The target is an HTH hxlR-type domain-containing protein.

Target sequence: MRKENSTNTINKKIINNICSTAHTLSVIGGRWKPSILWLLLDNKLRYNELRKAIPGISERVLVLQLRELENDQLVKRVIFPEVPPRVEYELTPLGRSMEVMLQHMTDWGAMHRKHSSKQVKELVTEDKA

Starting minibinder: SLSEEEKLEIMFDFFEVADAVEEARRSGADPATVRRAEERFDAFRRRYEDRDGSLVALFASLQ

Everything said here about binding comes from computed structures and outcomes, not from measurement.

The binder with aspartate in place of Glu22 is a comparable predicted hit to the starting design, which remains the incumbent. The shorter acid, on the binder's first helix, still lies against the target's Arg46 and forms a salt bridge with it, so the local chemistry hardly changes.

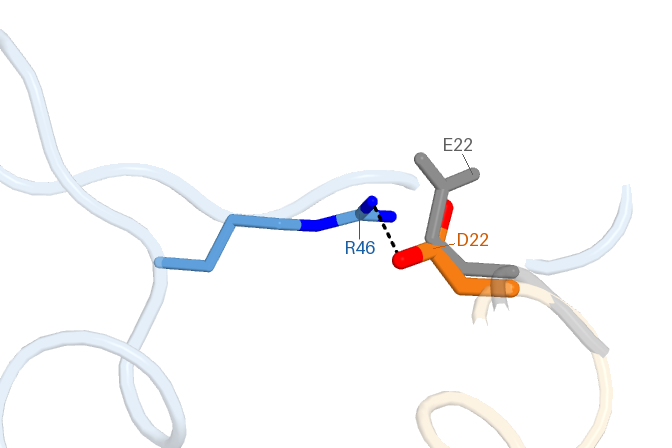
Aspartate in place of Glu22 beside Arg46, with the old side chain gray, the new one orange and the target's residues blue. Dashes in these pictures mark polar contacts in a single prediction; the description keeps to bonds found in a majority of the models.

With aspartate in place of Glu23, the binder is predicted to hold the target more tightly, and this mutant becomes the incumbent. The glutamate paired with the target's Lys52, whereas the aspartate pairs with its Arg46, which the binder's Asp19 now also leans on. The shorter reach probably sets the charge better against that arginine.

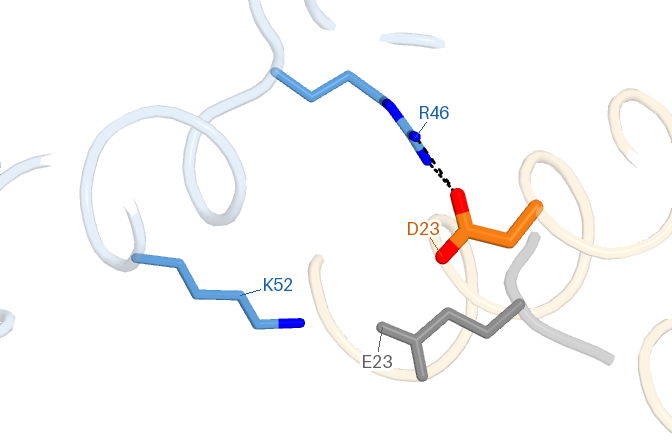
Aspartate in place of Glu23, with the target's Arg46 and Lys52.

Leucine in place of Phe12, histidine in place of Glu22 and leucine in place of Val56 together strengthen predicted binding, and all three are kept. Leu12 trades the target's Tyr47 for Arg60, staying against Glu59 and Val63. His22 gives up a salt bridge to the target's Arg86, but sheds a repulsion from Glu82 and hydrogen-bonds to the backbone of Pro84 and Pro85. On the third helix, Leu56 reaches the target's Ile79, Pro81 and Pro85, where valine made no lasting contact. Any of these could contribute.

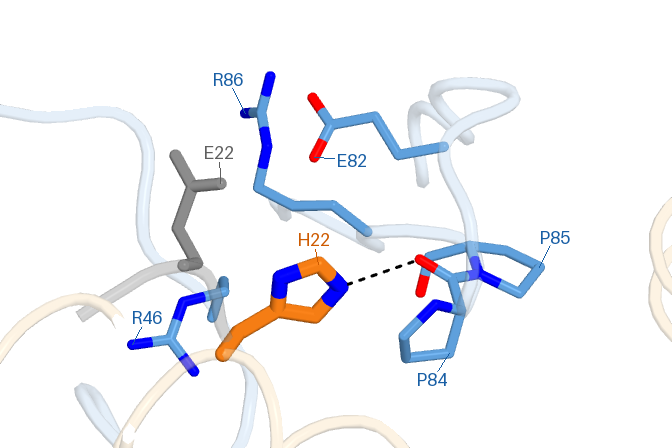
Histidine in place of Glu22, with the target's Arg46, Glu82, Pro84, Pro85 and Arg86.

Once arginine replaces Glu4, valine replaces Glu5 and asparagine replaces Asp23, the modelled interaction weakens sharply. The first two edits remove salt bridges to the target's Arg67 and Arg60. Asp23 bridged its Arg46 and Lys52 in the incumbent, but neutral Asn23 manages only a hydrogen bond to Arg46. Stripping three acids from opposite a basic surface is the likely cost.

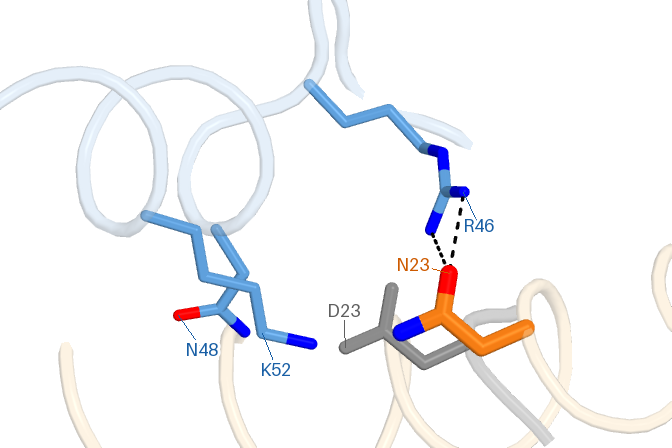
Asparagine in place of Asp23, with the target's Arg46, Asn48 and Lys52.

The mutant with glutamine in place of both Leu12 and Phe15, and glutamate in place of His22, is a far weaker predicted hit than the incumbent. It finds no reliable docking position, so only the old contacts can be read. Phe15 covered the target's Tyr47, Val63, Val87 and Tyr89, and Leu12 shared Val63. Making both polar while removing the histidine may be too much at once.

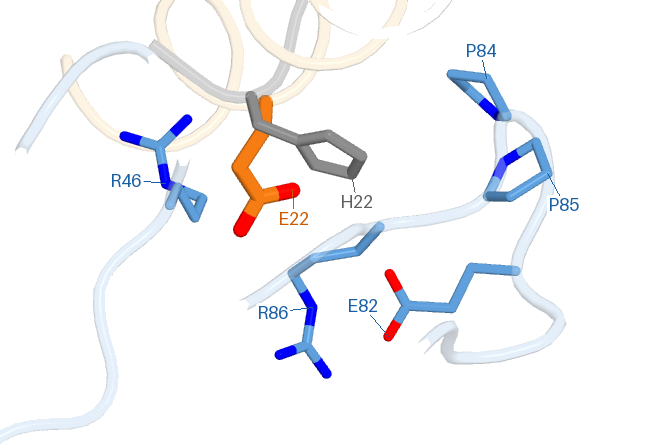
Glutamate in place of His22, with the target's Arg46, Glu82, Pro84, Pro85 and Arg86.

With glutamine in place of Phe15, aspartate in place of His22 and glutamate in place of Asp23, the binder is modelled to hold far more loosely. Of the ring's partners on the target, Gln15 retains only Tyr47. Asp22 gains a salt bridge to the target's Arg46 but loses the hydrogen bonds to the proline loop, and Glu23 finds no stable partner. The binder's Asp19 also lets go of Arg46, so the damage looks widespread.

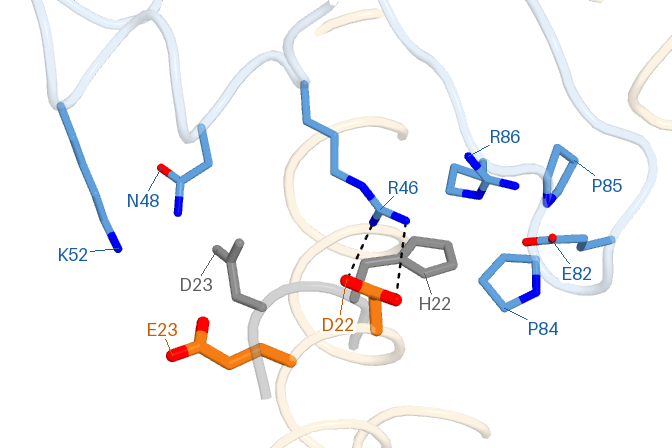
Aspartate in place of His22 and glutamate in place of Asp23, with target residues including Arg46, Lys52 and Pro84.

Leucine in place of Glu4, glutamate in place of Arg25 and arginine in place of Phe59 are expected to weaken binding greatly. No dependable complex emerges. The original residues supplied, respectively, a salt bridge to the target's Arg67, a hydrogen bond to its Val83 backbone, and packing against Arg77, Ile79 and Val87. An arginine would plausibly sit badly on that last patch, which is greasy and already carries a positive charge.

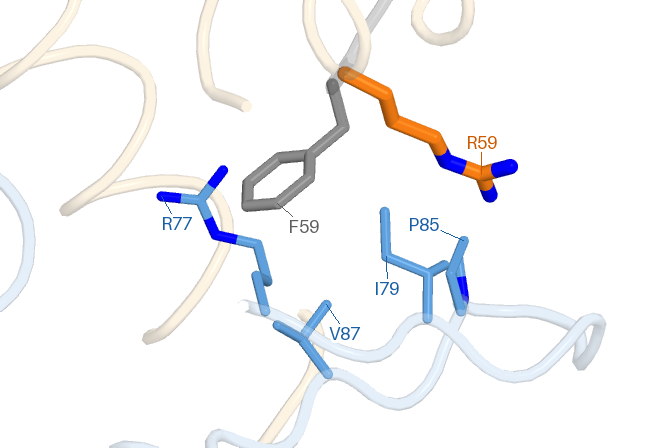
Arginine in place of Phe59, with the target's Arg77, Ile79, Pro85 and Val87.

Once tryptophan replaces Glu4, tyrosine replaces Phe15 and aspartate replaces Phe41, the predicted interaction falls away steeply. The binder cannot be placed with confidence. Phe41, on the second helix, rested on the target's Pro84 and Pro85, which offer a carboxylate little. The lost acid at 4 and the added hydroxyl at 15 may also matter.

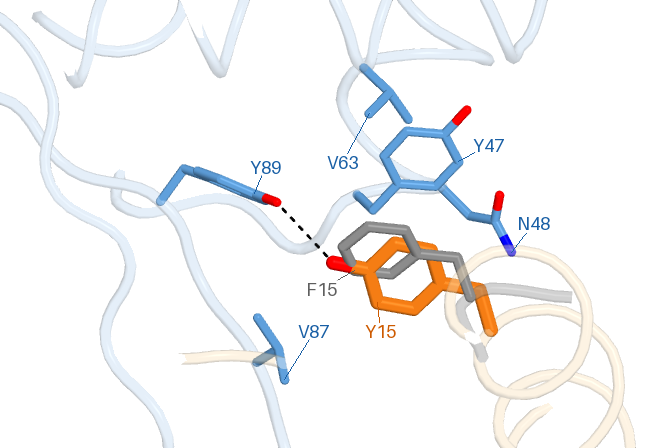
Tyrosine in place of Phe15, with the target's Tyr47, Asn48, Val63, Val87 and Tyr89.

The binder with leucine in place of Met11, glutamate in place of Arg26 and leucine in place of Phe59 is a stronger predicted hit and takes over as incumbent. Arg26 paired with the target's Glu49 but sat close to Arg46. Glu26 reverses that bargain, bridging both Arg46 and Arg86 at the price of lying near Glu49. Leu11 keeps the target's Val63 and adds Arg77, while Leu59 settles on Ile79 and Pro85. The charge reversal is an attractive explanation, though it is not tested alone.

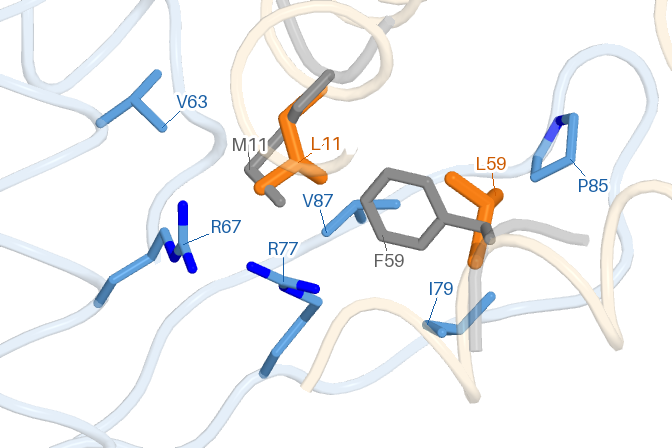
Leucines in place of Phe59 and Met11, with target residues including Val63, Arg77, Ile79 and Pro85.

With leucine in place of Asp23, histidine in place of Phe41 and lysine in place of Arg45, predicted binding is much looser. Leu23 only grazes the target's Lys52, forfeiting the salt bridges and the hydrogen bond to Asn48. His41 keeps the target's Pro84 but not Pro85. Binder position 45 has no persistent contact either way, which points toward the other two edits.

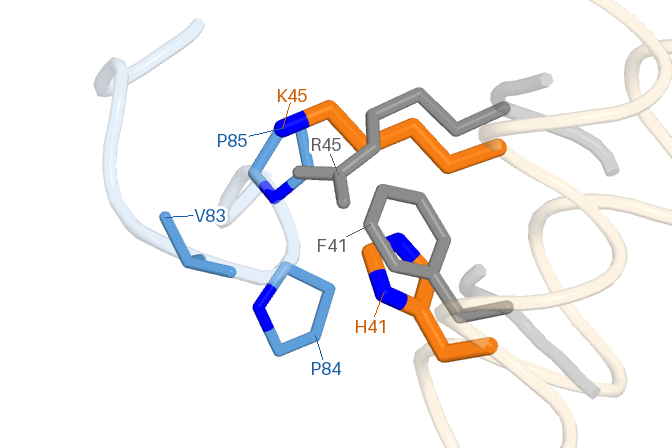
Histidine in place of Phe41 and lysine in place of Arg45, with the target's Val83, Pro84 and Pro85.

Tryptophan in place of each of Asp19, Glu26 and Leu62 is expected to weaken binding severely. The model offers no trustworthy arrangement. Both acids paired with the target's Arg46, and Asp19 also hydrogen-bonded to the backbone of Tyr47 and Asn48. Bulky, uncharged rings presumably cannot stand in for that network. Leu62 only brushed the target's Arg77.

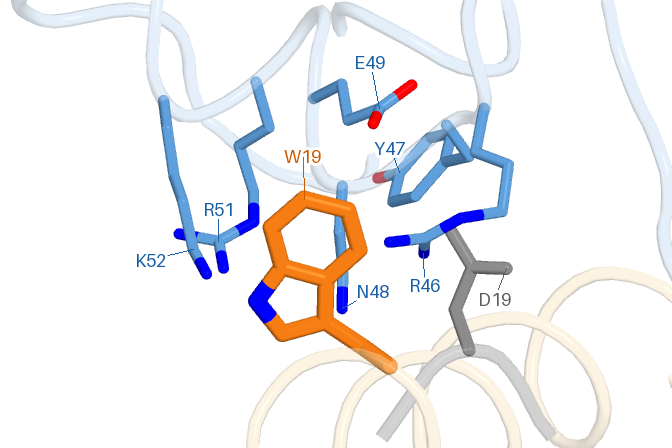
Tryptophan in place of Asp19, overlaid on the incumbent's pose, with target residues including Arg46, Tyr47 and Asn48.

Once tyrosine replaces Phe41, the computed interaction persists essentially unaltered, and the incumbent stays. Either ring lies against the target's Pro84 and Pro85. Aromatic faces stack well on prolines, and the hydroxyl seems to add little.

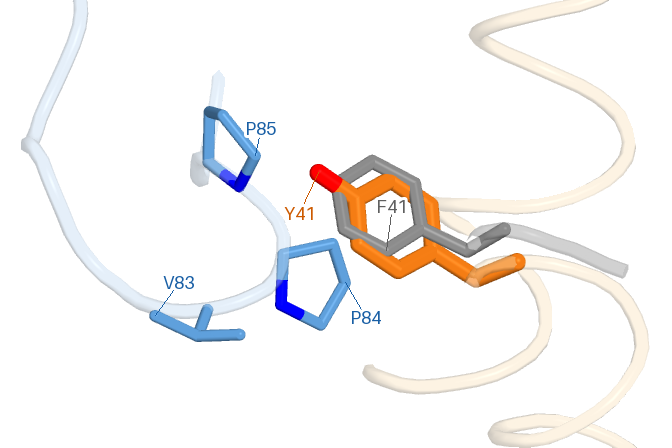
Tyrosine in place of Phe41, with the target's Val83, Pro84 and Pro85.

The mutant with aspartate in place of Glu4, asparagine in place of Phe15 and tyrosine in place of His22 is a comparable predicted hit and is not carried forward. Asp4 loses the salt bridge to the target's Arg67, and Asn15 touches only Tyr47. Tyr22 preserves the histidine's packing and one backbone bond, and adds a hydrogen bond to the target's Glu82. That may compensate, but evidently neither Glu4 nor Phe15 is indispensable.

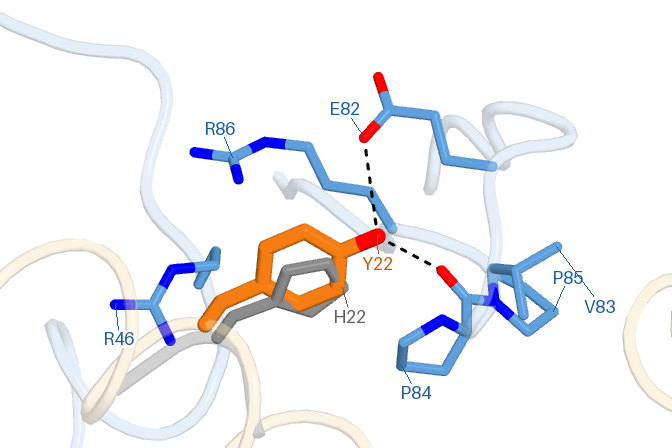
Tyrosine in place of His22, with target residues including Arg46, Glu82, Pro84 and Arg86.

With glycine in place of Ala18, glutamate in place of Asp23 and glutamine in place of Phe41, the binder is predicted to hold more loosely. Without its methyl, position 18 scarcely reaches the target's Pro84, and Gln41 loses Pro85. Glu23 keeps the target's Lys52 but drops Arg46 and Asn48, consistent with the earlier preference for aspartate.

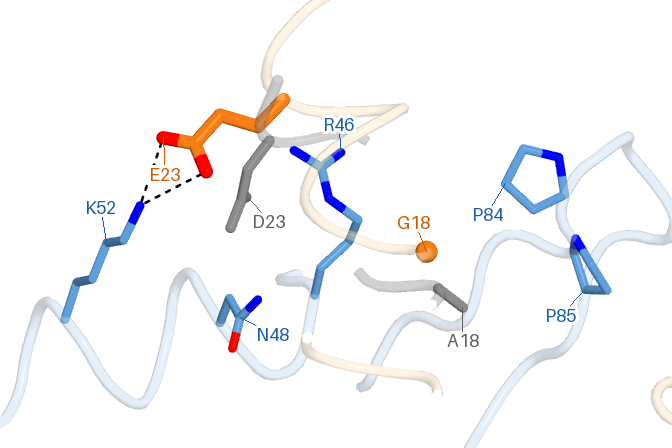
Glutamate in place of Asp23 and glycine in place of Ala18, with the target's Arg46, Asn48, Lys52, Pro84 and Pro85.

Glutamine in place of Phe15, glutamate in place of Asp23 and serine in place of Gln63 weaken predicted binding. Gln15 hydrogen-bonds to the target's Tyr89 but leaves its Val63 and Val87. Glu23 again bridges only to the target's Lys52, and the binder's Asp19 and Glu26 each lose a salt bridge, so the acidic cluster may be suffering. The binder's terminal residue is marginal before and after.

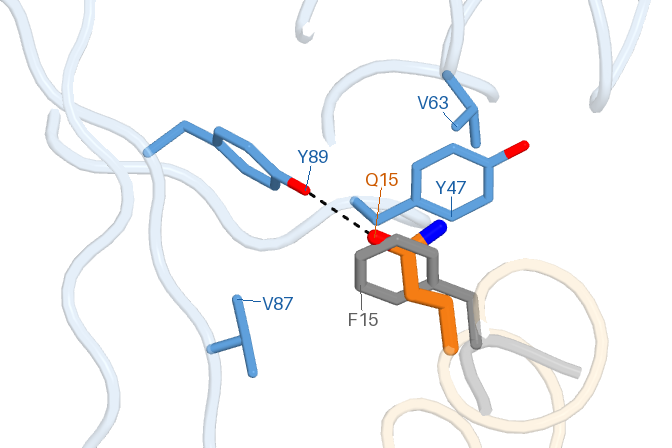
Glutamine in place of Phe15, with the target's Tyr47, Val63, Val87 and Tyr89.

Once phenylalanine replaces Arg25, valine replaces Phe41 and arginine replaces Gln63, the modelled interaction weakens greatly. Phe25 cannot make the hydrogen bond to the target's Val83 backbone, Val41 misses Pro85, and the binder's Ala18 slips off Pro84. Arg63 gains a salt bridge to the target's Glu70, apparently too little to offset the loosened grip on the proline loop.

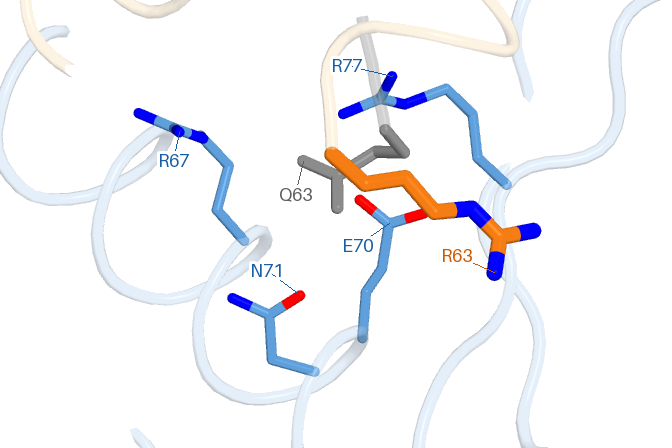
Arginine in place of Gln63, with the target's Arg67, Glu70, Asn71 and Arg77.

The binder with tyrosine in place of Phe41, glutamate in place of Asp42 and valine in place of Leu55 is a stronger predicted hit and becomes the incumbent. The contacts do not explain why. Tyr41 keeps the target's Pro84 and Pro85 but made no difference alone, position 42 has no lasting contact, and Val55 touches Pro85 less than leucine did.

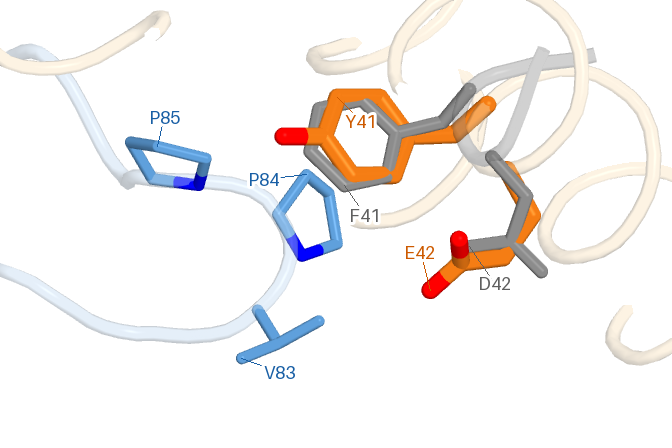
Tyrosine in place of Phe41 and glutamate in place of Asp42, with the target's Val83, Pro84 and Pro85.

That mutant is the best of the run, with a confidently modelled interface and far better predicted binding than the start. It carries the edits to Leu11, Leu12, His22, Asp23, Glu26, Tyr41, Glu42, Val55, Leu56 and Leu59.

Final sequence: SLSEEEKLEILLDFFEVADAVHDARESGADPATVRRAEERYEAFRRRYEDRDGSVLALLASLQ

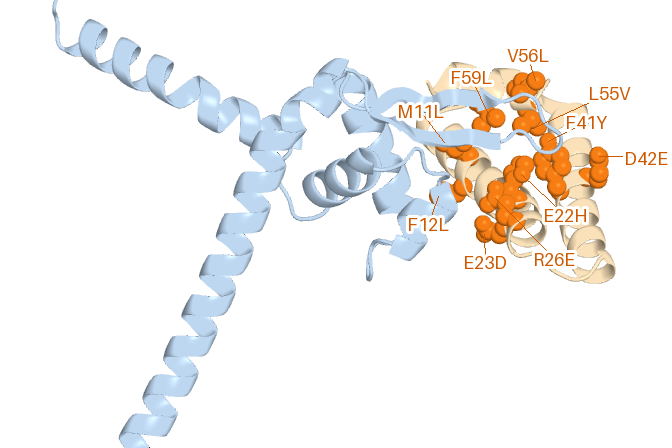
The final complex, with the target pale blue, the binder pale orange and side chains that differ from the start as orange spheres.

The predictions favor acids at binder positions 19, 23 and 26, gathered around the target's Arg46 and reaching Lys52 and Arg86. Aspartate over glutamate at 23 is the one gain traced to a single edit. Against the target's Val83–Pro85 loop, they favor a hydrogen-bonding ring at 22, phenylalanine or tyrosine at 41, alanine at 18 and arginine at 25. Leucines at binder positions 11 and 12 suit the target's Val63, and those at 56 and 59 suit the region around Ile79 and Pro85. Phe15 and Glu4 make useful-looking contacts, although one mutant changes both without penalty.

The predictions argue against removing the acids near the target's arginines, putting small or polar residues at binder position 41, or placing a positive charge at 59. These warnings come from combined edits, so they are less certain for any single position.